# Mutating a minibinder against an Imm50 family immunity protein

The target was an Imm50 family immunity protein from Peptostreptococcaceae.

Target sequence: MWYDLLDNNIYITKLYNKVPNLVDIKINEMNILEEGDKVRIVFDLSSYADNPPKKWIQSEYNTTVVEIDLFEIQEINMFSMSKNIYKSDINIWRDNDNYINVDIKGRFNVSIKAIVGMIQSISGYCNQCKL

Starting binder sequence: DNDGRIRVDRFIFSLKFFDHNAKIVVEVFLNEDGKSYTVEASLSIDGEVKNEIEVIVESDDEDEVEEVADELFEKLFEEALRRLEELHERDLRN

All structures and outcomes described here were computed, so every comparison reflects a prediction rather than a measured affinity.

## Phe13→Trp and Phe73→Thr

Combining Phe13→Trp in the binder's first strand with Phe73→Thr in its first helix lowered predicted affinity. One mutation enlarged an aromatic ring, and the other replaced one with a small polar group. Neither this variant nor the start could be placed reliably on the target, so contacts offered no explanation. The start remained the working design.

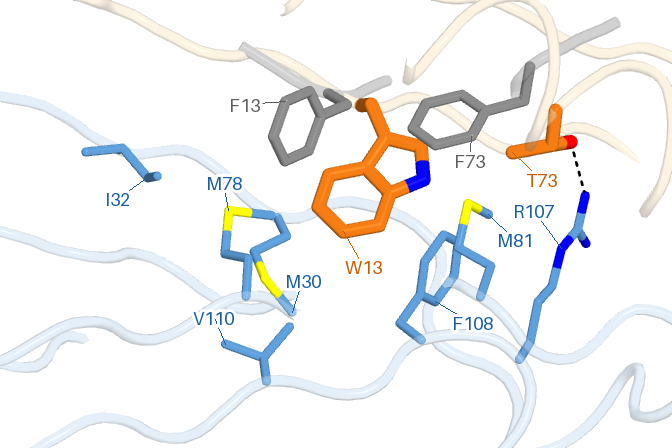
Phe13→Trp and Phe73→Thr, with old side chains in gray, new ones in orange, and target residues including Met30, Met78 and Phe108 in blue. The close-ups each come from a single predicted structure, whose polar contacts are dashed; the discussion ignores those that don't recur across predictions.

## Ser14→Ile

Ser14→Ile, in the first strand, left the ranking about level and was not kept. Ile14 lay against target Asn31 and formed backbone hydrogen bonds with target Met30 and Ile32. Such bonds do not require isoleucine, and its hydrophobic side chain may have offered little to a polar neighbor.

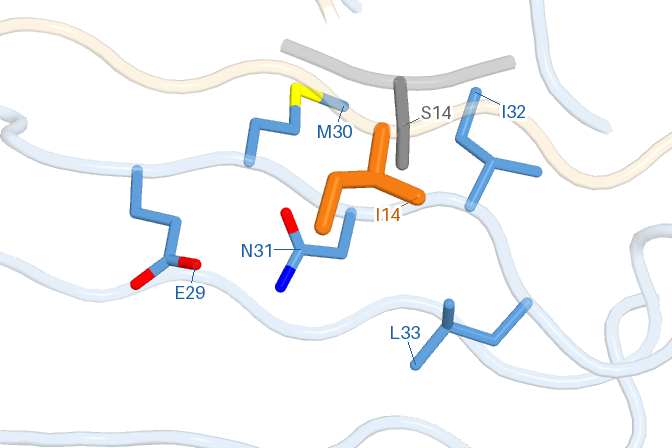
Ser14→Ile with target residues Glu29 through Leu33.

## Phe13→Ser

The strand mutation Phe13→Ser was predicted to impair binding and was dropped. There was no dependable model of the complex, but serine removes nearly all of phenylalanine's nonpolar surface, a plausible cause of the loss.

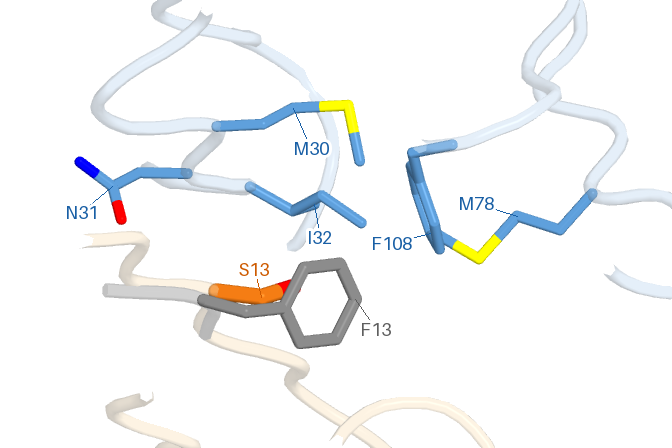
Phe13→Ser with target Met30, Ile32, Met78 and Phe108.

## Phe11→Leu and Phe13→Tyr

With Phe11→Leu and Phe13→Tyr together in the first strand, the variant ranked lower and was set aside. One position lost its ring while the other gained a hydroxyl. The binder's placement stayed uncertain, and this pair alone could not show which change mattered.

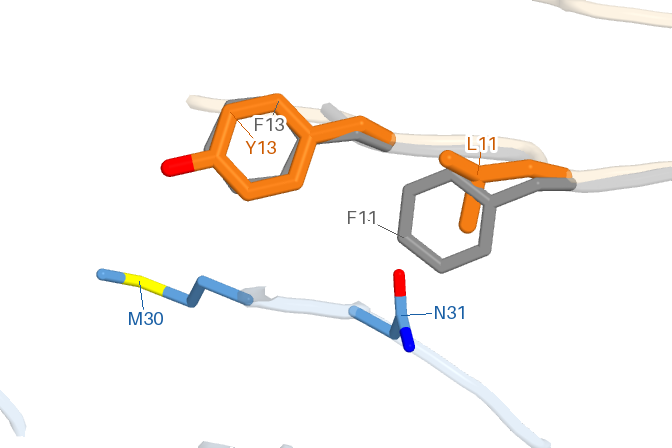
Phe11→Leu and Phe13→Tyr with target Met30 and Asn31, the old binder overlaid on the new pose.

## Asp9→Lys and Glu74→Asn

The variant carrying Asp9→Lys in the strand and Glu74→Asn in the helix was expected to be a weaker binder. It lost two negative charges and gained a positive one, but no trustworthy contacts tied the result to either site. Neither mutation was retained.

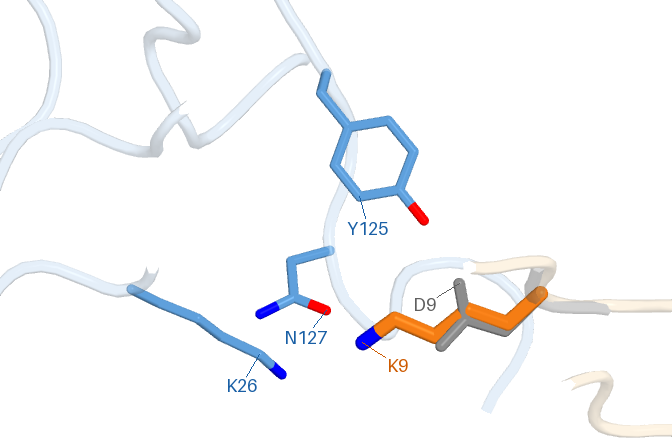
Asp9→Lys with target Lys26, Tyr125 and Asn127, the old binder overlaid on the new pose.

## Phe13→Leu

Predicted affinity was essentially unchanged by Phe13→Leu, and the working design kept phenylalanine. Although the pose remained doubtful, the contrast with serine suggested that this strand position needed hydrophobic bulk more than an aromatic ring as such.

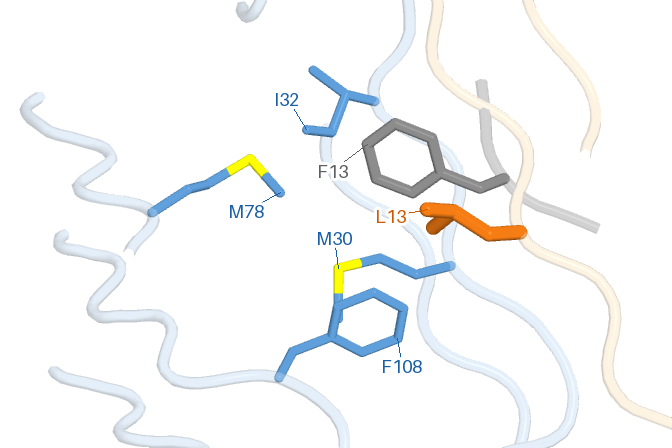
Phe13→Leu with target Met30, Ile32, Met78 and Phe108.

## Ile12→His

Ile12→His, in the first strand, ranked about the same as the working design. The histidine rested against target Asn28, but bringing a polar ring to that amide gave no evident advantage. Isoleucine stayed.

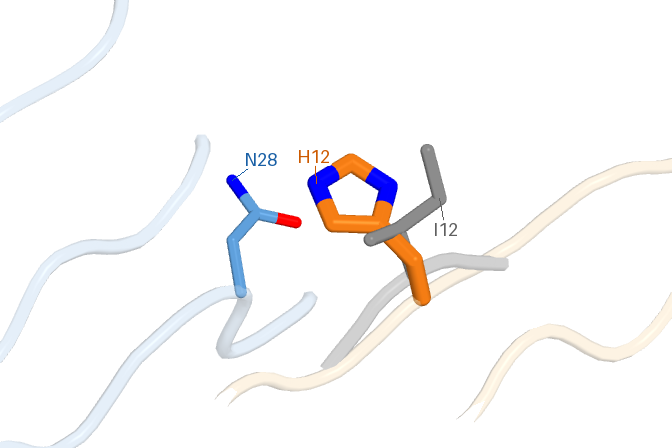
Ile12→His with target Asn28, the old binder superimposed on the new pose.

## Phe13→Tyr

With Phe13→Tyr alone, the binder was predicted to bind more weakly, and the mutation was discarded. No reliable pose showed why, though a hydroxyl can be costly to bury in nonpolar surroundings. Tyrosine could therefore have accounted for the earlier loss alongside Phe11→Leu.

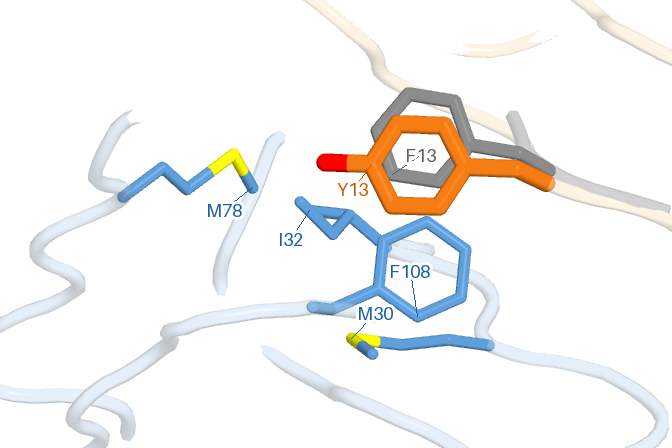
Phe13→Tyr with target Met30, Ile32, Met78 and Phe108.

## Lys16→Arg

Lys16→Arg, farther along the strand, made no appreciable difference to predicted binding and was not adopted. Arginine preserved the positive charge and only grazed target Ile32 and Glu35, consistent with a conservative substitution.

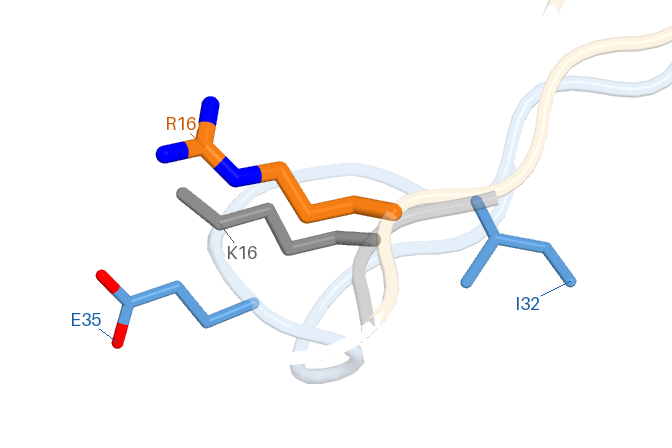
Lys16→Arg with target Ile32 and Glu35.

## Asp9→Tyr and Ile12→Arg

Pairing the strand mutations Asp9→Tyr and Ile12→Arg left the ranking much as it was, and neither was carried forward. The complex was too uncertain to interpret. Both changes may have been tolerated, or their effects may have canceled.

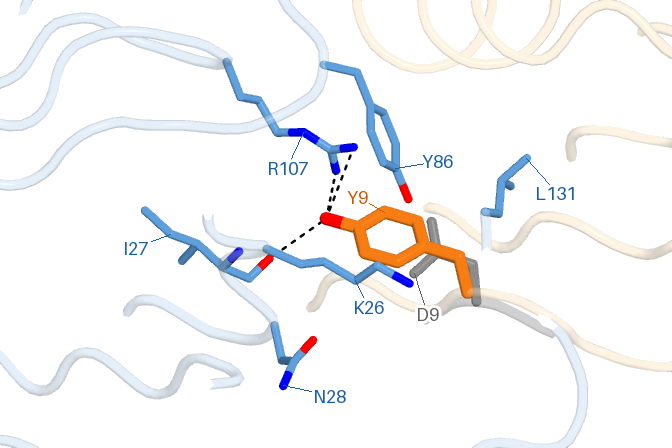
Asp9→Tyr with target residues including Lys26, Asn28 and Arg107.

## Glu74→Leu

The helix mutation Glu74→Leu was predicted to be roughly neutral for binding. Leucine met target Met81, a reasonable hydrophobic pairing, yet that contact brought no clear benefit. The working design retained glutamate.

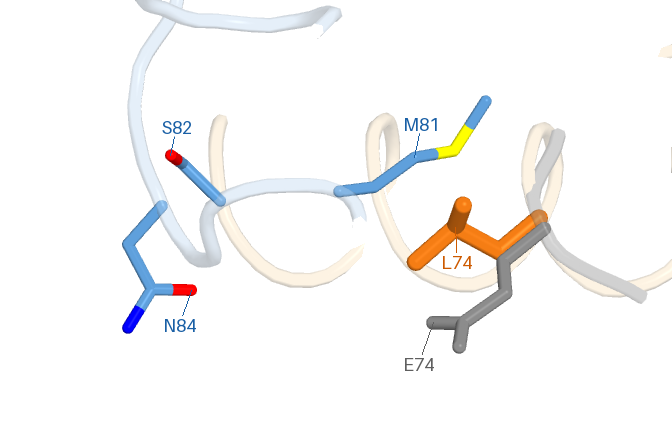
Glu74→Leu with target Met81, Ser82 and Asn84.

## Phe73→Ala

Predicted affinity was lower after Phe73→Ala in the helix, so phenylalanine stayed. The earlier variant containing Thr73 had also ranked lower, suggesting that a large nonpolar group was useful here. Without a credible pose, it was unclear whether the ring supported the interface, the binder's fold or both.

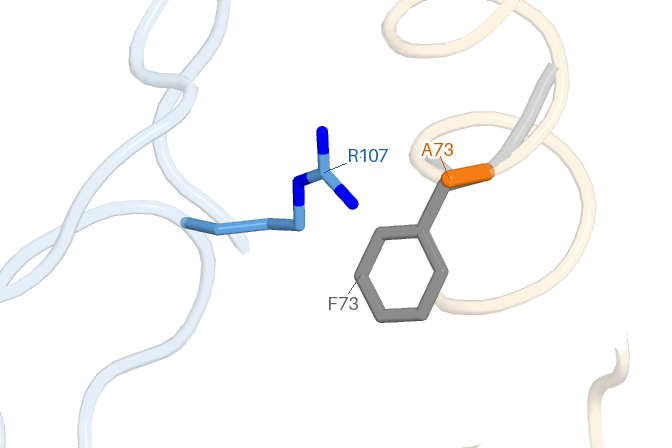
Phe73→Ala with target Arg107, the old binder overlaid on the new pose.

## Phe11→Lys

Phe11→Lys, in the strand, was predicted to impair binding and was rejected. Exchanging a ring for a flexible, positively charged chain may have cost packing or introduced repulsion, but the modelled complex was too unreliable to tell.

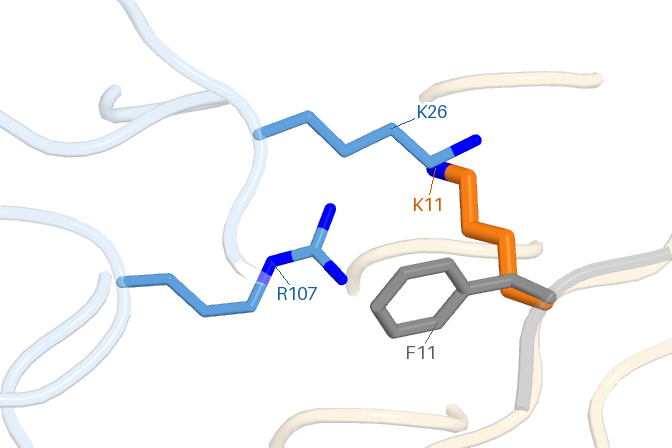
Phe11→Lys with target Lys26 and Arg107, the old binder superimposed on the new pose.

## Ser14→Arg and Asp70→Ala

The variant combining Ser14→Arg in the strand with Asp70→Ala in the helix ranked higher and became the working design. Arg14 made backbone hydrogen bonds with target Met30 and Ile32 and lay against Asn31, as Ile14 had. It also formed a salt bridge with target Glu29 and a hydrogen bond to Asn31.

Those polar contacts could explain why this variant gained where the isoleucine variant had not. Ala70 only brushed target Ser82 and Lys83, but removing an aspartate might also have helped, and neither mutation was tested alone.

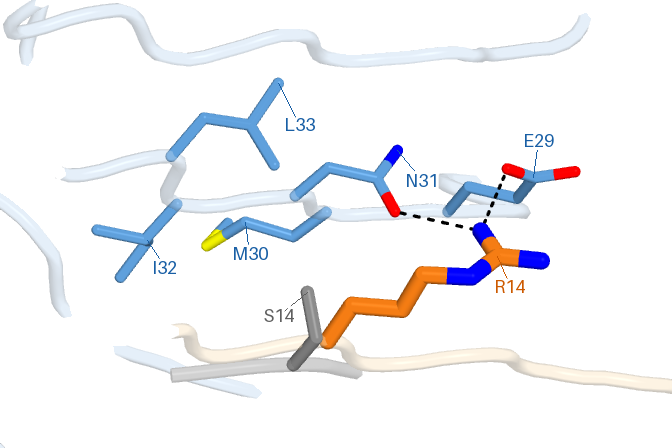
Ser14→Arg with target residues Glu29 through Leu33.

## Asp19→Gly

With Asp19→Gly in a binder loop, the variant was predicted to bind far more tightly and became the new working design. Asp19 had made no consistent target contact, whereas Gly19 formed a backbone hydrogen bond to target Glu35. Glycine's flexibility may have let the loop settle there, and losing a negative charge near a glutamate may have eased repulsion.

Contacts shifted elsewhere too. Binder Phe17 gained packing against target Glu35 and Gly36, while binder Phe11 traded target Ile27 and Glu29 for Arg107. Binder Lys16 lost its salt bridge to Glu35, showing that a large overall gain can include the loss of an attractive contact.

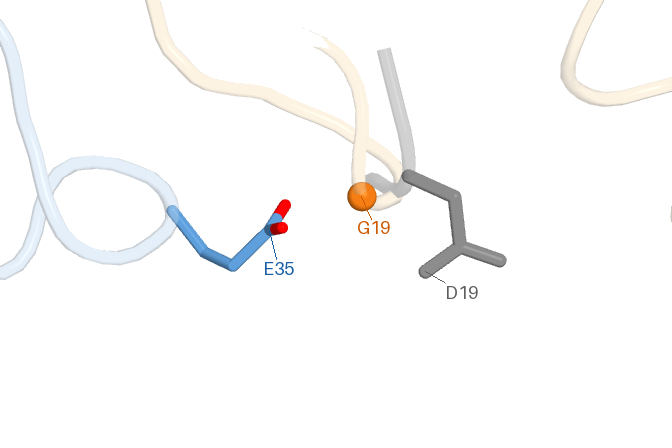
Asp19→Gly with target Glu35.

## Asp9→Pro

Predicted affinity was far lower with the strand mutation Asp9→Pro, which was not kept. Asp9 had formed salt bridges with target Lys26 and Arg107, while proline made no lasting contact. Binder Phe11 also shifted from target Arg107 back to Ile27.

Losing the charge pairs probably contributed, in keeping with the earlier Lys9 variant. However, the Tyr9 variant had been neutral, albeit with a second mutation and an uncertain pose. Proline's rigid ring and missing backbone NH may therefore have added a penalty by distorting the strand.

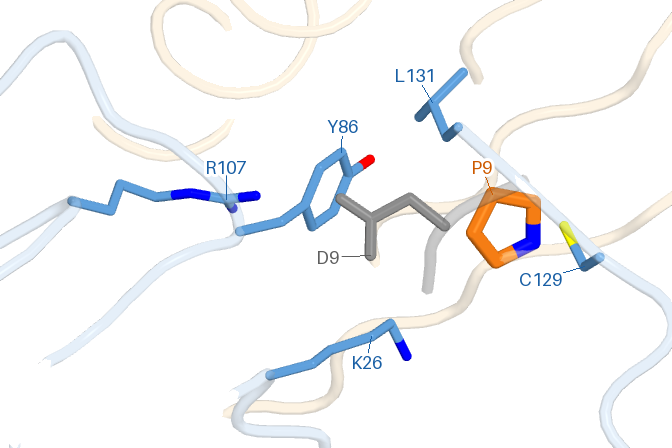
Asp9→Pro with target residues including Lys26, Arg107 and Cys129.

## Lys16→Glu

Reversing a strand charge with Lys16→Glu was predicted to improve binding, and the mutation was kept. Like lysine, Glu16 paired its backbone with target Ile32 and rested against Leu33. It added a backbone-to-backbone hydrogen bond with target Glu35 and a hydrogen bond to the backbone of Glu34.

Charge alone would argue against glutamate beside two acidic residues. However, the lysine's salt bridge had already disappeared with Asp19→Gly, and the added hydrogen bonds plausibly outweighed any repulsion.

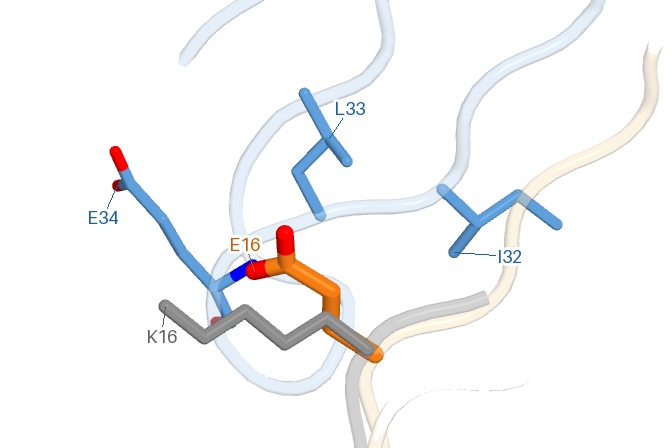
Lys16→Glu with target Ile32, Leu33 and Glu34.

## The final design and what the predictions favored

The best design carried Ser14→Arg, Lys16→Glu, Asp19→Gly and Asp70→Ala. It ranked far higher than the start, and its interface was predicted with confidence.

Final binder sequence: DNDGRIRVDRFIFRLEFFGHNAKIVVEVFLNEDGKSYTVEASLSIDGEVKNEIEVIVESDDEDEVEEVAAELFEKLFEEALRRLEELHERDLRN

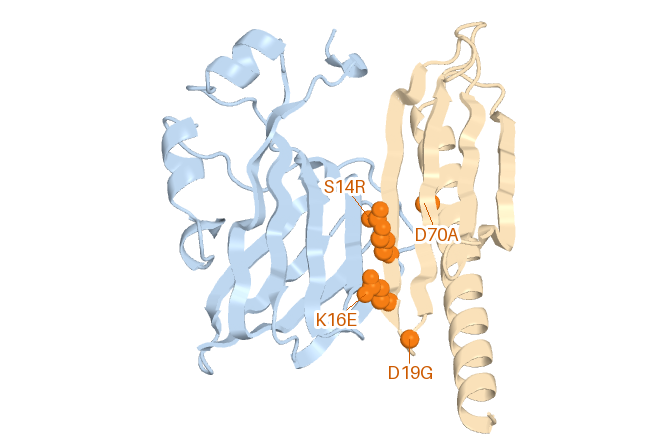
The whole final complex, with the target in pale blue, the binder in pale orange and side chains that differ from the start as orange spheres.

The predictions favored a binder strand paired along the target's strand, with binder residues 12, 14 and 16 making backbone hydrogen bonds to target Asn28, Met30 and Ile32. Polar side chains reinforced this pairing: Asp9 met target Lys26 and Arg107, Arg14 met target Glu29 and Asn31, and Glu16 reached the backbone of target Glu34. In the following loop, glycine at position 19 was strongly preferred to aspartate beside target Glu35.

Hydrophobic packing accompanied these contacts. Binder Phe13 sat against target Met30, Ile32 and Met78, a nonpolar patch consistent with its tolerance of leucine. Binder Phe11 and Phe73 both touched target Phe108, and binder Phe77 met target Met78.

The predictions argued against serine or tyrosine at binder position 13, lysine at 11, a small side chain at 73 and especially proline at 9. Overall, they favored a regular strand with large nonpolar groups facing the target's hydrophobic patch and polar groups matched to specific partners, backbone atoms included.